# Substitutions in an antibody Fv against a putative DNA-binding protein

The target was a putative DNA-binding protein from Alphaproteobacteria, or possibly one domain of it.

Target sequence: MPRRQPDALDRLIGRNIRQQRLKRGLSQTELADAIGIRFQQLQKYEKAKNRITASRLYLIARRLDVPFEVMFEG

Starting Fv, numbered sequentially along each chain: VH: EVQLVQSGAEVKKPGESLKISCKGSGYTFTSFLMHWVRQAPGQRLEWMGSIETNDGEAAYNQKFKDRFVFSLDTSVSTAYLQISSLKAEDTAVYYCARNRDQSYDYWGQGTTVTVSS VL: DIQMTQSPSSVSASVGDRVTITCSASQGINNYLNWYQQKPGKAPKLLIYHDNKLQSGVPSRFSGSGSGTDFTLTISSLQPEDFATYYCQYVYQGRYTFGGGTKLEIK

In silico complex, binder last:
């Protein structure tokens, strides 16, 4: 059974990750290093090529110092 | 040693286009955002926007969304600023700057652009 | 929009003097302020980042203070090489705003 593909909510989350990262002046490499993942994986989250786990989204929000719910706004 | 080396001065007429290069060396080019900053004669520094060096997607100051395009060639560690339909008001020095966590720790030497009839 | 006021626009001083330059922002939550030095015909050089942190290779006579909306650059004892224009840069919500500059001249 194939995995469910990213959907509109995954695209919203990805755009919010990128927007909040850029508000903090961080490159994909800088944020990825800070949370212990490879930049290619972060890039895939931002582009909604992969679905992100709740635990990774939490780490991103914490590093960017934003409330978790910000990642779902828009 | 980290260096950002920009292309040389340009003298242009209104309506022409130009492309400024900024070559980074001494560091991993894709590890940091590249920003572009303008300084018109006798004026303050003005932020133009940034580009993500991993994927080439740019974010622009709204003032510069129209005729200004940021791009990259990561194979040669180079960022580009393209200005089309040049106007006299585009006369300025254009800088690239490496952004490290919300500060510019290294700058290019600047590219002087003169646009005159 | 953030309004930035950098003061004074120019100052004349002698070698050995203490000089202070101020920047004020209209809003200041989750922000940083940086200070740059620019000599004629040259690119700016980072002096102070994130309000008060001294950049590597910058002499300790330079210091930054303040937070939120009001920031000060201090040069404790001017040297001949310090005569330049100084810019603050306010970083807020992904926007980078430079102050108007302070030209520091020999008296």
């Amino acid at each position: 059974m194939p995995r469910r593909q990213p959907d509109a909510l995954d695209r919203l989350i990805g755009r919010n990750i990128r927007q909040q990262r850029l508000k903090r002046g961080l490159s994909q490499t800088e944020l990825a290093d800070a949370i212990g993942i490879r930049f290619q994986q972060l890039q895939k989250y931002e582009k909604a090529k992969n679905r992100i786990t709740a635990s990774r989204l939490y780490l991103i929000a914490r590093r960017l110092d934003v409330p978790f719910e910000v990642m779902f706004e828009g | 040693e980290v260096q950002l080396v920009q292309s040389g001065a340009e003298v242009k007429k209104p309506g022409e286009s130009l492309k400024i290069s900024c070559k980074g060396s001494g560091y991993t080019f894709t590890s940091f955002l590249m920003h572009w900053v303008r300084q018109a004669p006798g004026q303050r520094l003005e932020w133009m926007g940034s580009i993500e060096t991993n994927d080439g997607e740019a974010a622009y100051n709204q003032k510069f969304k129209d005729r200004f395009v940021f791009s990259l060639d990561t194979s040669v560690s180079t960022a580009y600023l393209q200005i089309s339909s040049l106007k006299a008001e585009d006369t300025a020095v254009y800088y690239c700057a490496r952004n490290r966590d919300q500060s510019y720790d290294y700058w290019g030497q600047g590219t002087t652009v003169t646009v005159s009839s | 929009d953030i309004q930035m006021t950098q003061s004074p626009s120019s100052v004349s001083a002698s070698v050995g003097d203490r000089v202070t330059i101020t920047c004020s922002a209209s809003q200041g939550i989750n922000n940083y302020l940086n200070w740059y030095q620019q000599k004629p015909g040259k690119a700016p050089k980072l002096l102070i980042y994130h309000d008060n942190k001294l950049q590597s290779g910058v002499p300790s006579r330079f210091s930054g203070s303040g937070s939120g909306t009001d920031f000060t650059l201090t040069i404790s004892s001017l040297q001949p090489e310090d005569f330049a224009t100084y810019y603050c840069q306010y970083v807020y919500q992904g926007r980078y705003t430079f102050g108007g500059g302070t030209k520091l001249e020999i008296k």

All complexes were modeled, and every binding outcome was predicted from them rather than measured.

## VH S31G + VH N54G

VH Ser31 in CDR-H1 hydrogen-bonded through its backbone to target Ser27, while VH Asn54 in CDR-H2 bonded to target Thr29 and lay against Phe39. With glycine at both positions, the variant outperformed the start in silico and became the incumbent.

VH Gly31 kept its bond, and VH Gly54 made a backbone hydrogen bond to target Gln43. VH Glu52 and Asp55 gained contact with target Ser27 and Gln43, respectively. Less bulk may have let CDR-H2 settle closer, although neither substitution was tested alone.

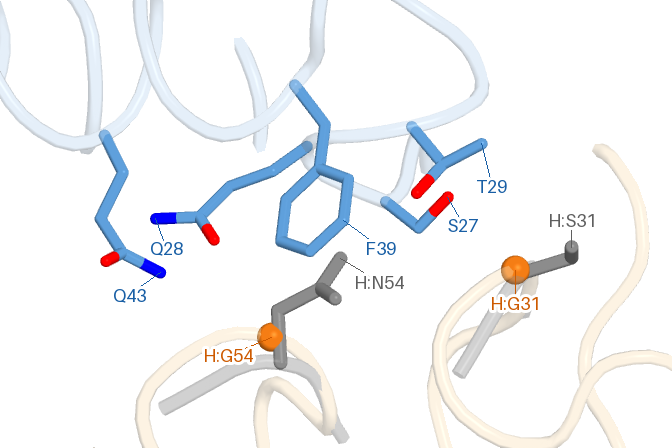
VH S31G + VH N54G near target Ser27, Thr29, Phe39 and Gln43, with old side chains gray, new ones orange and target residues blue. Throughout, dashed lines are the polar contacts of just the one model drawn; the description keeps to bonds found in a majority of the models.

## VH G54R + VL Y96W

VH Gly54 held the bond to target Gln43, and VL Tyr96 in CDR-L3 grazed target Gly25. Predicted binding was far weaker with arginine and tryptophan, so the incumbent stayed.

VH Arg54 reached target Thr29 and Phe39, as asparagine had. VL Trp96 rested on target Gly25, and VH Asp101 gained a salt bridge to target Arg63. However, VH Thr30 and Glu52 lost their respective hydrogen bonds to target Thr29 and Gln28, suggesting that the added bulk displaced the loops.

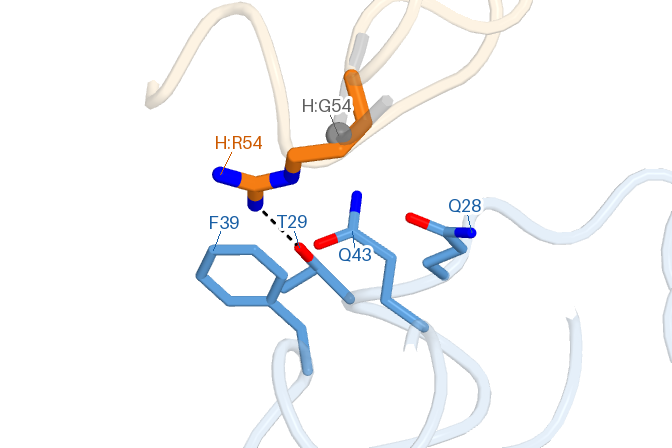
VH G54R beside target Thr29, Phe39 and Gln43.

## VH N99G + VH D101W

In CDR-H3, VH Asn99 bonded to the backbone of target Gly25, and VH Asp101 brushed target Arg24, Gly25, Leu26 and Glu30. Predicted affinity decreased sharply, and the pair was dropped.

VH Trp101 spread across target Leu26, Glu30, Ala34 and Arg63, but VH Gly99 only skimmed target Glu30, and VH Thr30 lost its bond. The broader contact apparently could not replace well-placed hydrogen bonds.

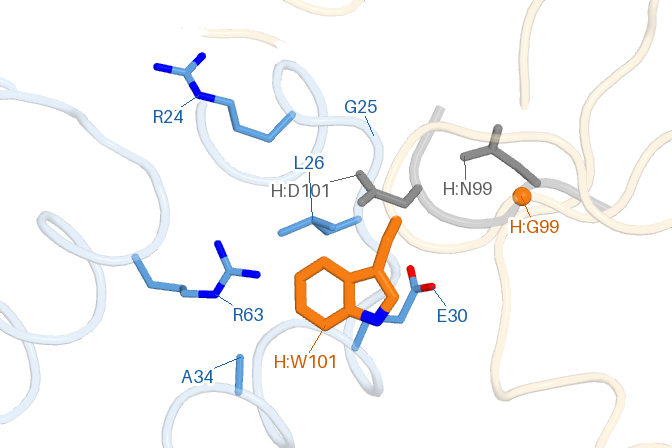
VH N99G + VH D101W among target Gly25, Leu26, Glu30, Ala34 and Arg63.

## VH G31D + VL N52S

The backbone of VH Gly31 bonded to target Ser27, whereas VL Asn52 in CDR-L2 had no stable contact. This variant underperformed the incumbent in silico and was set aside.

VH Asp31 kept the bond and touched target Thr29, but the contacts that VH Glu52 and Asp55 had gained in the first variant disappeared. A carboxylate may be unwelcome this near target Glu30, though the VL substitution could also have contributed.

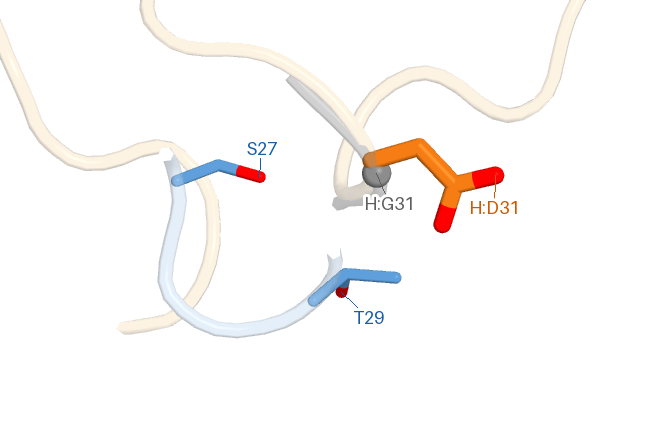
VH G31D beside target Ser27 and Thr29.

## VH L33G + VH E57Y

VH Leu33 nestled against target Leu22, Gly25, Leu26 and Ser27, and VH Glu57 formed salt bridges with target Arg18 and Lys47. The substitutions were predicted to diminish binding greatly and were not kept.

No reliable bound arrangement emerged. Removing a hydrophobic anchor and a charge partner together probably left too little to position the Fv.

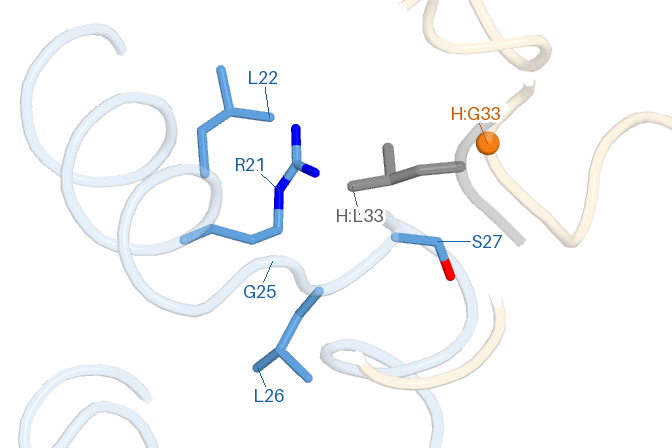
VH L33G with target Leu22, Gly25, Leu26 and Ser27.

## VH E52R + VH D101Y

VH Glu52 formed a salt bridge with target Arg21 and bonded to the backbone of target Gln28, while VH Asp101 made only glancing contacts. Predicted affinity was far lower, leaving the incumbent in place.

The complex could not be modeled with confidence. VH Arg52 would plausibly have turned attraction to target Arg21 into repulsion.

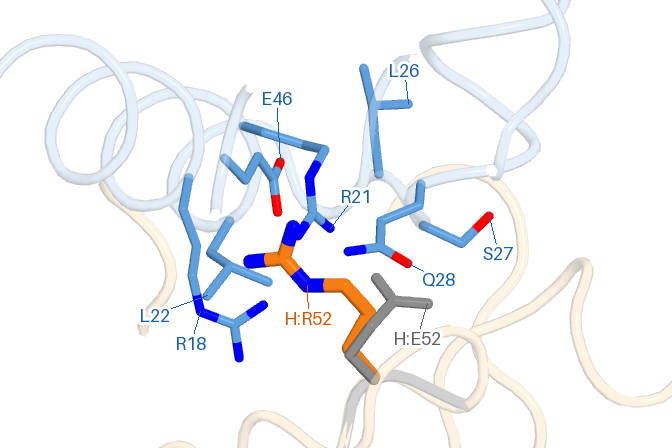
VH E52R, overlaid on the incumbent's pose, near target Arg18, Arg21 and Gln28.

## VH L33F + VH E52D

This variant enlarged VH Leu33, which sat against target Leu22 and Leu26, and shortened VH Glu52, the partner of target Arg21. It underperformed heavily in silico and was discarded.

Its placement on the target was uncertain. Both substitutions preserved chemical class, so shape or reach probably mattered at one or both sites.

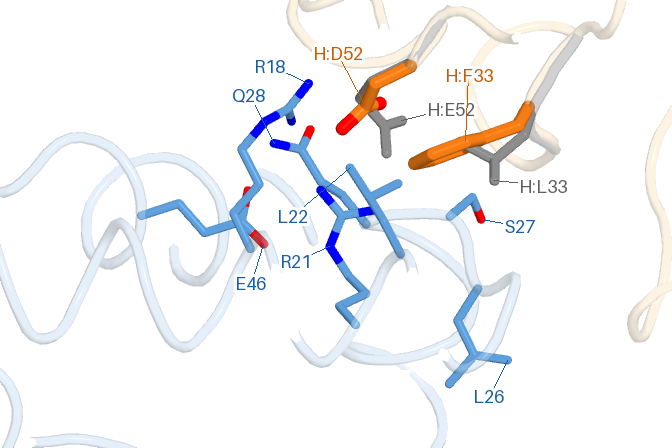
VH L33F + VH E52D, superimposed on the incumbent's pose, near target Arg21, Leu22, Leu26 and Gln28.

## VH Q102R + VL Y32R

VH Gln102 lay against target Arg24 and bonded to its backbone, while VL Tyr32 in CDR-L1 had no lasting contact. With two arginines, predicted affinity increased, and this became the incumbent.

VH Arg102 stayed against target Arg24 without the hydrogen bond, and VL Arg32 found no steady partner. The contacts did not explain the gain.

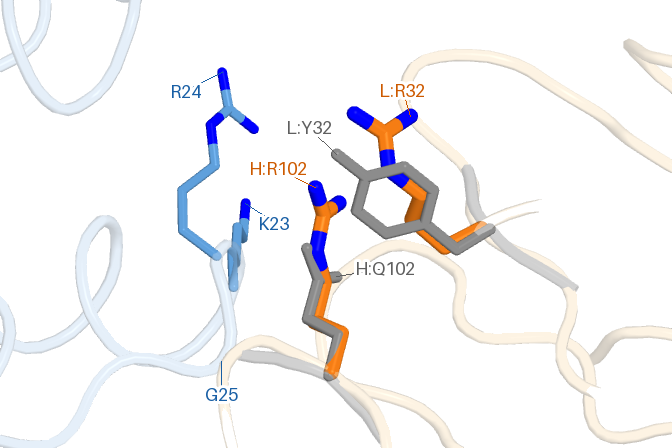
VH Q102R + VL Y32R with target Lys23, Arg24 and Gly25.

## VH E52T + VH R102H

VH Glu52 still paired with target Arg21, and VH Arg102 leaned on target Arg24. Threonine and histidine made predicted binding much weaker, and neither was retained.

There was no dependable pose to inspect. Threonine lacks glutamate's charge and length, making loss of the salt bridge a likely contributor.

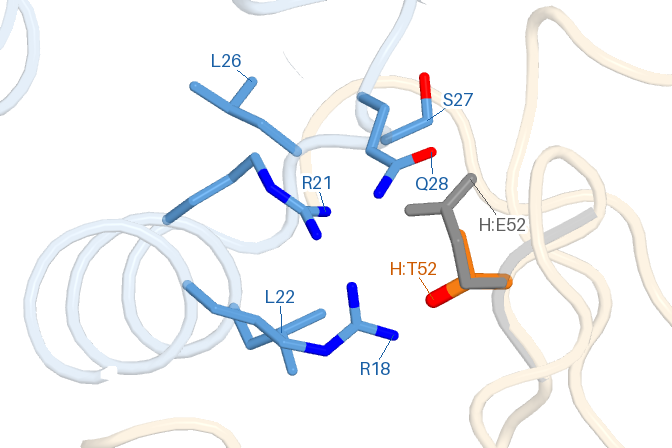
VH E52T, placed in the incumbent's pose, near target Arg21, Ser27 and Gln28.

## VH D101E + VL G94R

VH Asp101 now rested on target Leu26, and VL Gly94 lightly touched target Leu22 and Lys23. Predicted affinity was lower after the substitutions, so the incumbent held.

VH Glu101 gained a salt bridge to target Arg63 and a backbone bond to target Gly25, but approached target Glu30. VL Arg94 pressed against target Leu22 and Lys23. Target Arg18 gained a salt bridge to VH Glu52 and lost its packing with VH Glu57. Like charges near both new side chains may have outweighed the added contacts.

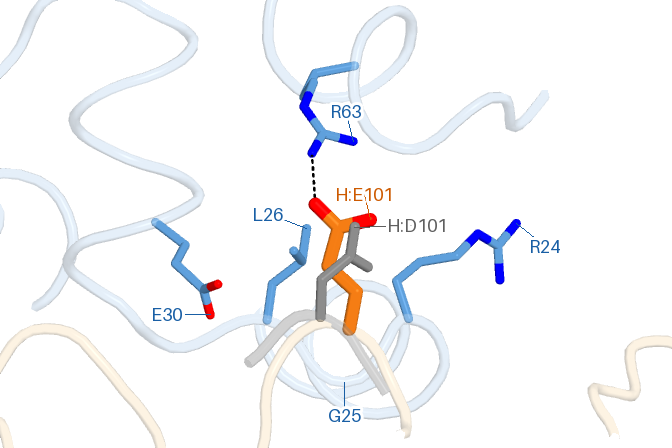
VH D101E among target Gly25, Leu26, Glu30 and Arg63.

## VH E52D + VL G94Y

VH Glu52 engaged target Arg21 and Gln28, while VL Gly94 sat at the edge of target Leu22 and Lys23. Predicted affinity decreased steeply, and the variant was dropped.

Modeling gave no trustworthy pose. Aspartate may be too short to reach both partners, although tyrosine could also have crowded CDR-L3.

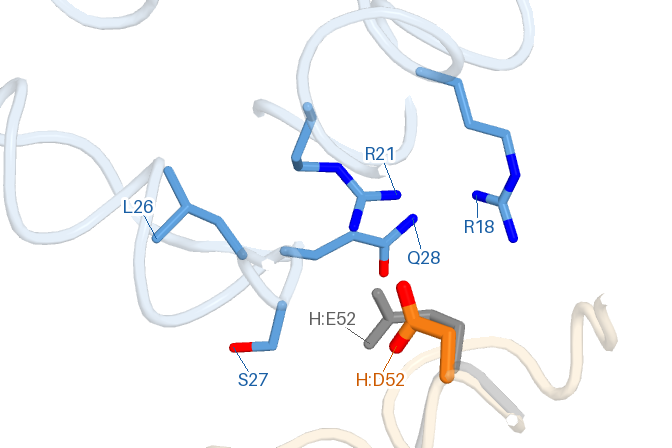
VH E52D, overlaid on the incumbent's pose, beside target Arg21 and Gln28.

## VH N99Q + VH R102K

VH Asn99 bonded to the backbone of target Gly25, and VH Arg102 contacted target Arg24. These two conservative substitutions were predicted to diminish binding severely and were not adopted.

Both new residues bonded to target Gly25, but CDR-H1 rearranged. VH Thr30 and Gly31 traded their bonds to target Thr29 and Ser27 for others, and VH Phe32 left target Glu30. The longer glutamine may have shifted how the Fv sat.

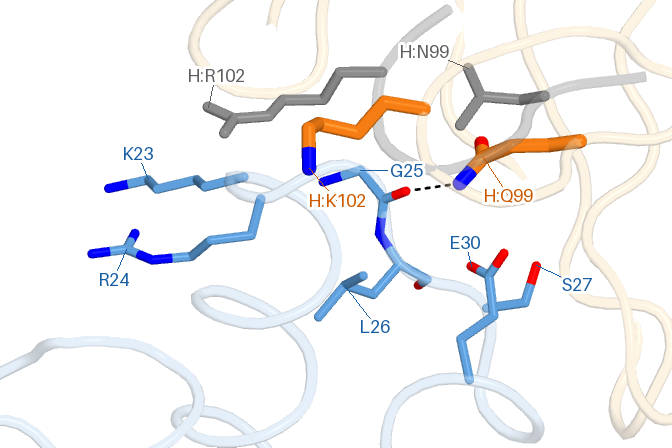
VH N99Q + VH R102K near target Arg24, Gly25 and Ser27.

## VH S103N + VL R95I

Neither VH Ser103 in CDR-H3 nor VL Arg95 in CDR-L3 touched the target consistently. The pair was predicted to boost binding, and the variant became the incumbent.

The new side chains also lacked steady contacts, but their neighbors VH Arg102 and VL Gly94 gained hydrogen bonds to the backbones of target Arg24 and Lys23, respectively. The benefit was probably indirect, through loop shape or less positive charge near this basic stretch.

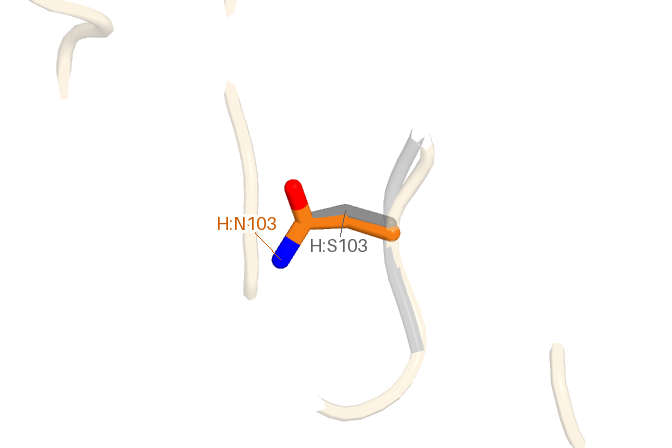
VH S103N, with no target residue near enough to draw.

## VH G31S + VL I29F

VH Gly31 bonded through its backbone to target Ser27, and VL Ile29 had no stable contact. Predicted affinity was essentially unchanged, so the incumbent remained.

VH Ser31 kept the bond and added contact with target Thr29, while VL Phe29 found no partner. A bond made by the backbone can presumably accommodate either small residue.

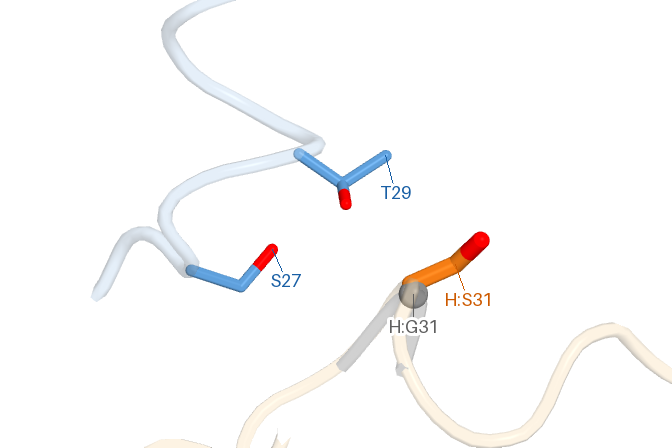
VH G31S beside target Ser27 and Thr29.

## VH G31S + VH A58P

Serine again replaced VH Gly31 next to target Ser27, this time with proline replacing the noncontacting VH Ala58. The variant roughly matched the incumbent in silico and was not carried forward.

VH Ser31 behaved as before, and VH Pro58 made no steady contact. CDR-H2 seemed to tolerate the stiffer residue.

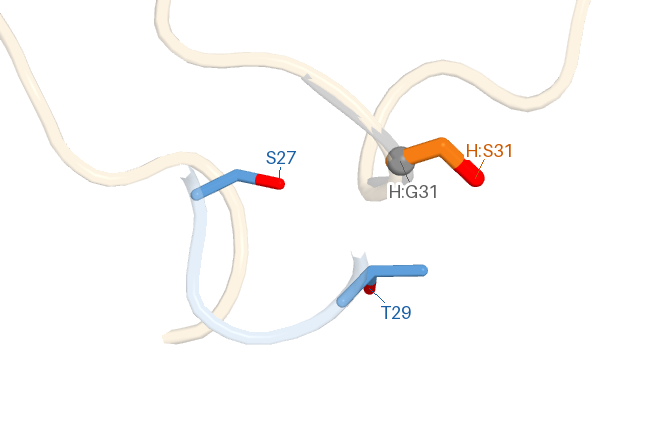
VH G31S with target Ser27 and Thr29.

## VH G31S + VH Y104H

VH Gly31, the partner of target Ser27, was substituted along with VH Tyr104, which had no persistent contact. Predicted binding was about as strong as before, and the incumbent stood.

VH Ser31 again touched target Thr29, while VH Arg102 lost its bond to target Arg24 at no evident net cost. Three neutral results with serine restored hinted that the first variant's gain owed more to VH N54G, without isolating it.

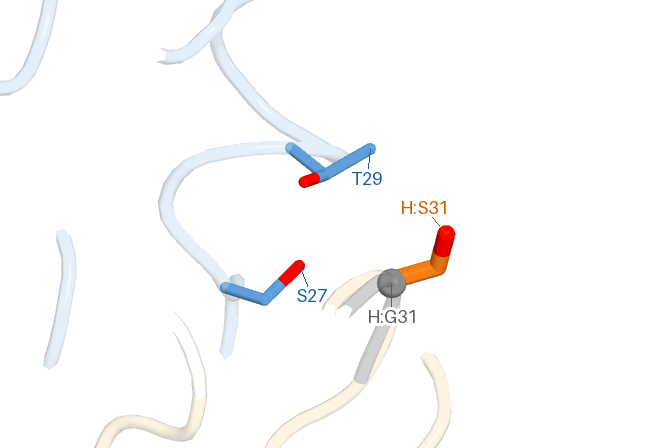
VH G31S facing target Ser27 and Thr29.

## VH E57D + VL Q93Y

VH Glu57 bridged target Arg18 and Lys47, and VL Gln93 grazed target Lys23. Predicted binding was weaker, and the pair was set aside.

VH Asp57 kept only the bridge to target Arg18, and VH Asp55 no longer packed against target Lys47. VL Tyr93 settled on target Lys23. The shorter acid probably could not span both basic residues.

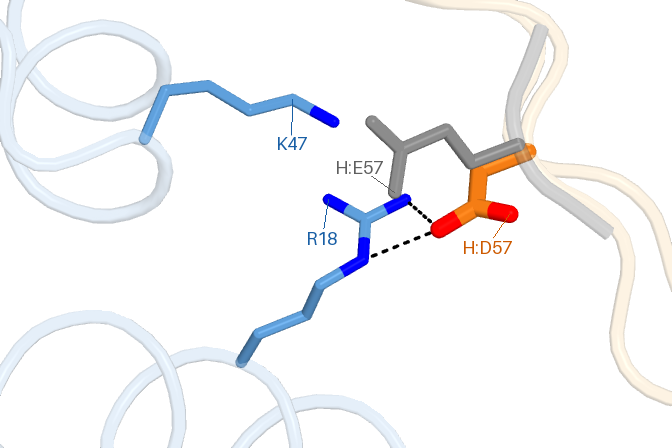
VH E57D with target Arg18 and Lys47.

## VH T30G + VH F32H

The backbone of VH Thr30 bonded to target Thr29, and VH Phe32 lay on target Glu30. Predicted affinity hardly moved, and the incumbent was retained.

Both new residues made only faint contacts, VH Leu33 left target Leu26, and VH Glu52 lost its bond to target Gln28. VH Gly31 exchanged its bond to target Ser27 for bonds to target Gln28 and Thr29, which may have compensated.

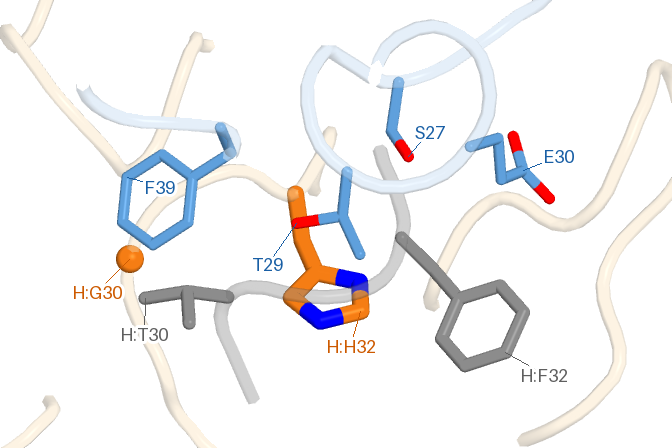
VH T30G + VH F32H near target Ser27, Thr29, Glu30 and Phe39.

## The resulting design

The best design carried VH S31G + N54G + Q102R + S103N and VL Y32R + R95I. Its predicted affinity was far higher than that of the start, and its interface was modeled with confidence.

Final sequence: VH: EVQLVQSGAEVKKPGESLKISCKGSGYTFTGFLMHWVRQAPGQRLEWMGSIETGDGEAAYNQKFKDRFVFSLDTSVSTAYLQISSLKAEDTAVYYCARNRDRNYDYWGQGTTVTVSS VL: DIQMTQSPSSVSASVGDRVTITCSASQGINNRLNWYQQKPGKAPKLLIYHDNKLQSGVPSRFSGSGSGTDFTLTISSLQPEDFATYYCQYVYQGIYTFGGGTKLEIK

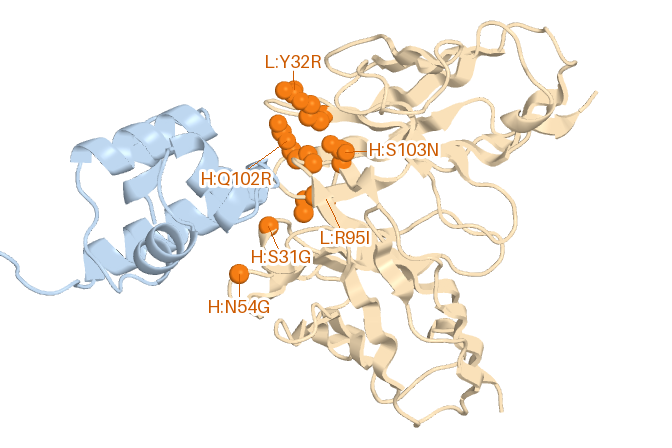
The whole final complex, with the target pale blue, the binder pale orange and side chains that differ from the start as orange spheres.

## What this target wants from a binder

The predictions favored an acidic CDR-H2 facing the target's basic residues: VH Glu52 against target Arg21, and VH Asp55 and Glu57 against target Arg18 and Lys47. Reach appeared to matter along with charge. Every variant replacing VH Glu52, even with aspartate, greatly underperformed in silico, although each carried a second substitution.

Around the target loop from Gly25 to Ser27, the models favored leucine at VH 33 for hydrophobic packing, asparagine at VH 99 for a hydrogen bond to the target backbone, and a small neutral residue at VH 31. Glycine suited VH 54 and VL 94, whose backbones bonded to target Gln43 and Lys23, respectively. VH 30 and 32 were more forgiving.

The predictions argued against shortening or removing the CDR-H2 glutamates, resizing VH Leu33 or Asn99, putting an acid at VH 31, and adding bulk at VH 54, VH 101 or VL 94, all as inferences from paired substitutions. Larger side chains often added contacts while predicted binding weakened, so the favored approach was to preserve the salt bridges and hydrophobic anchor and adjust the loops around them.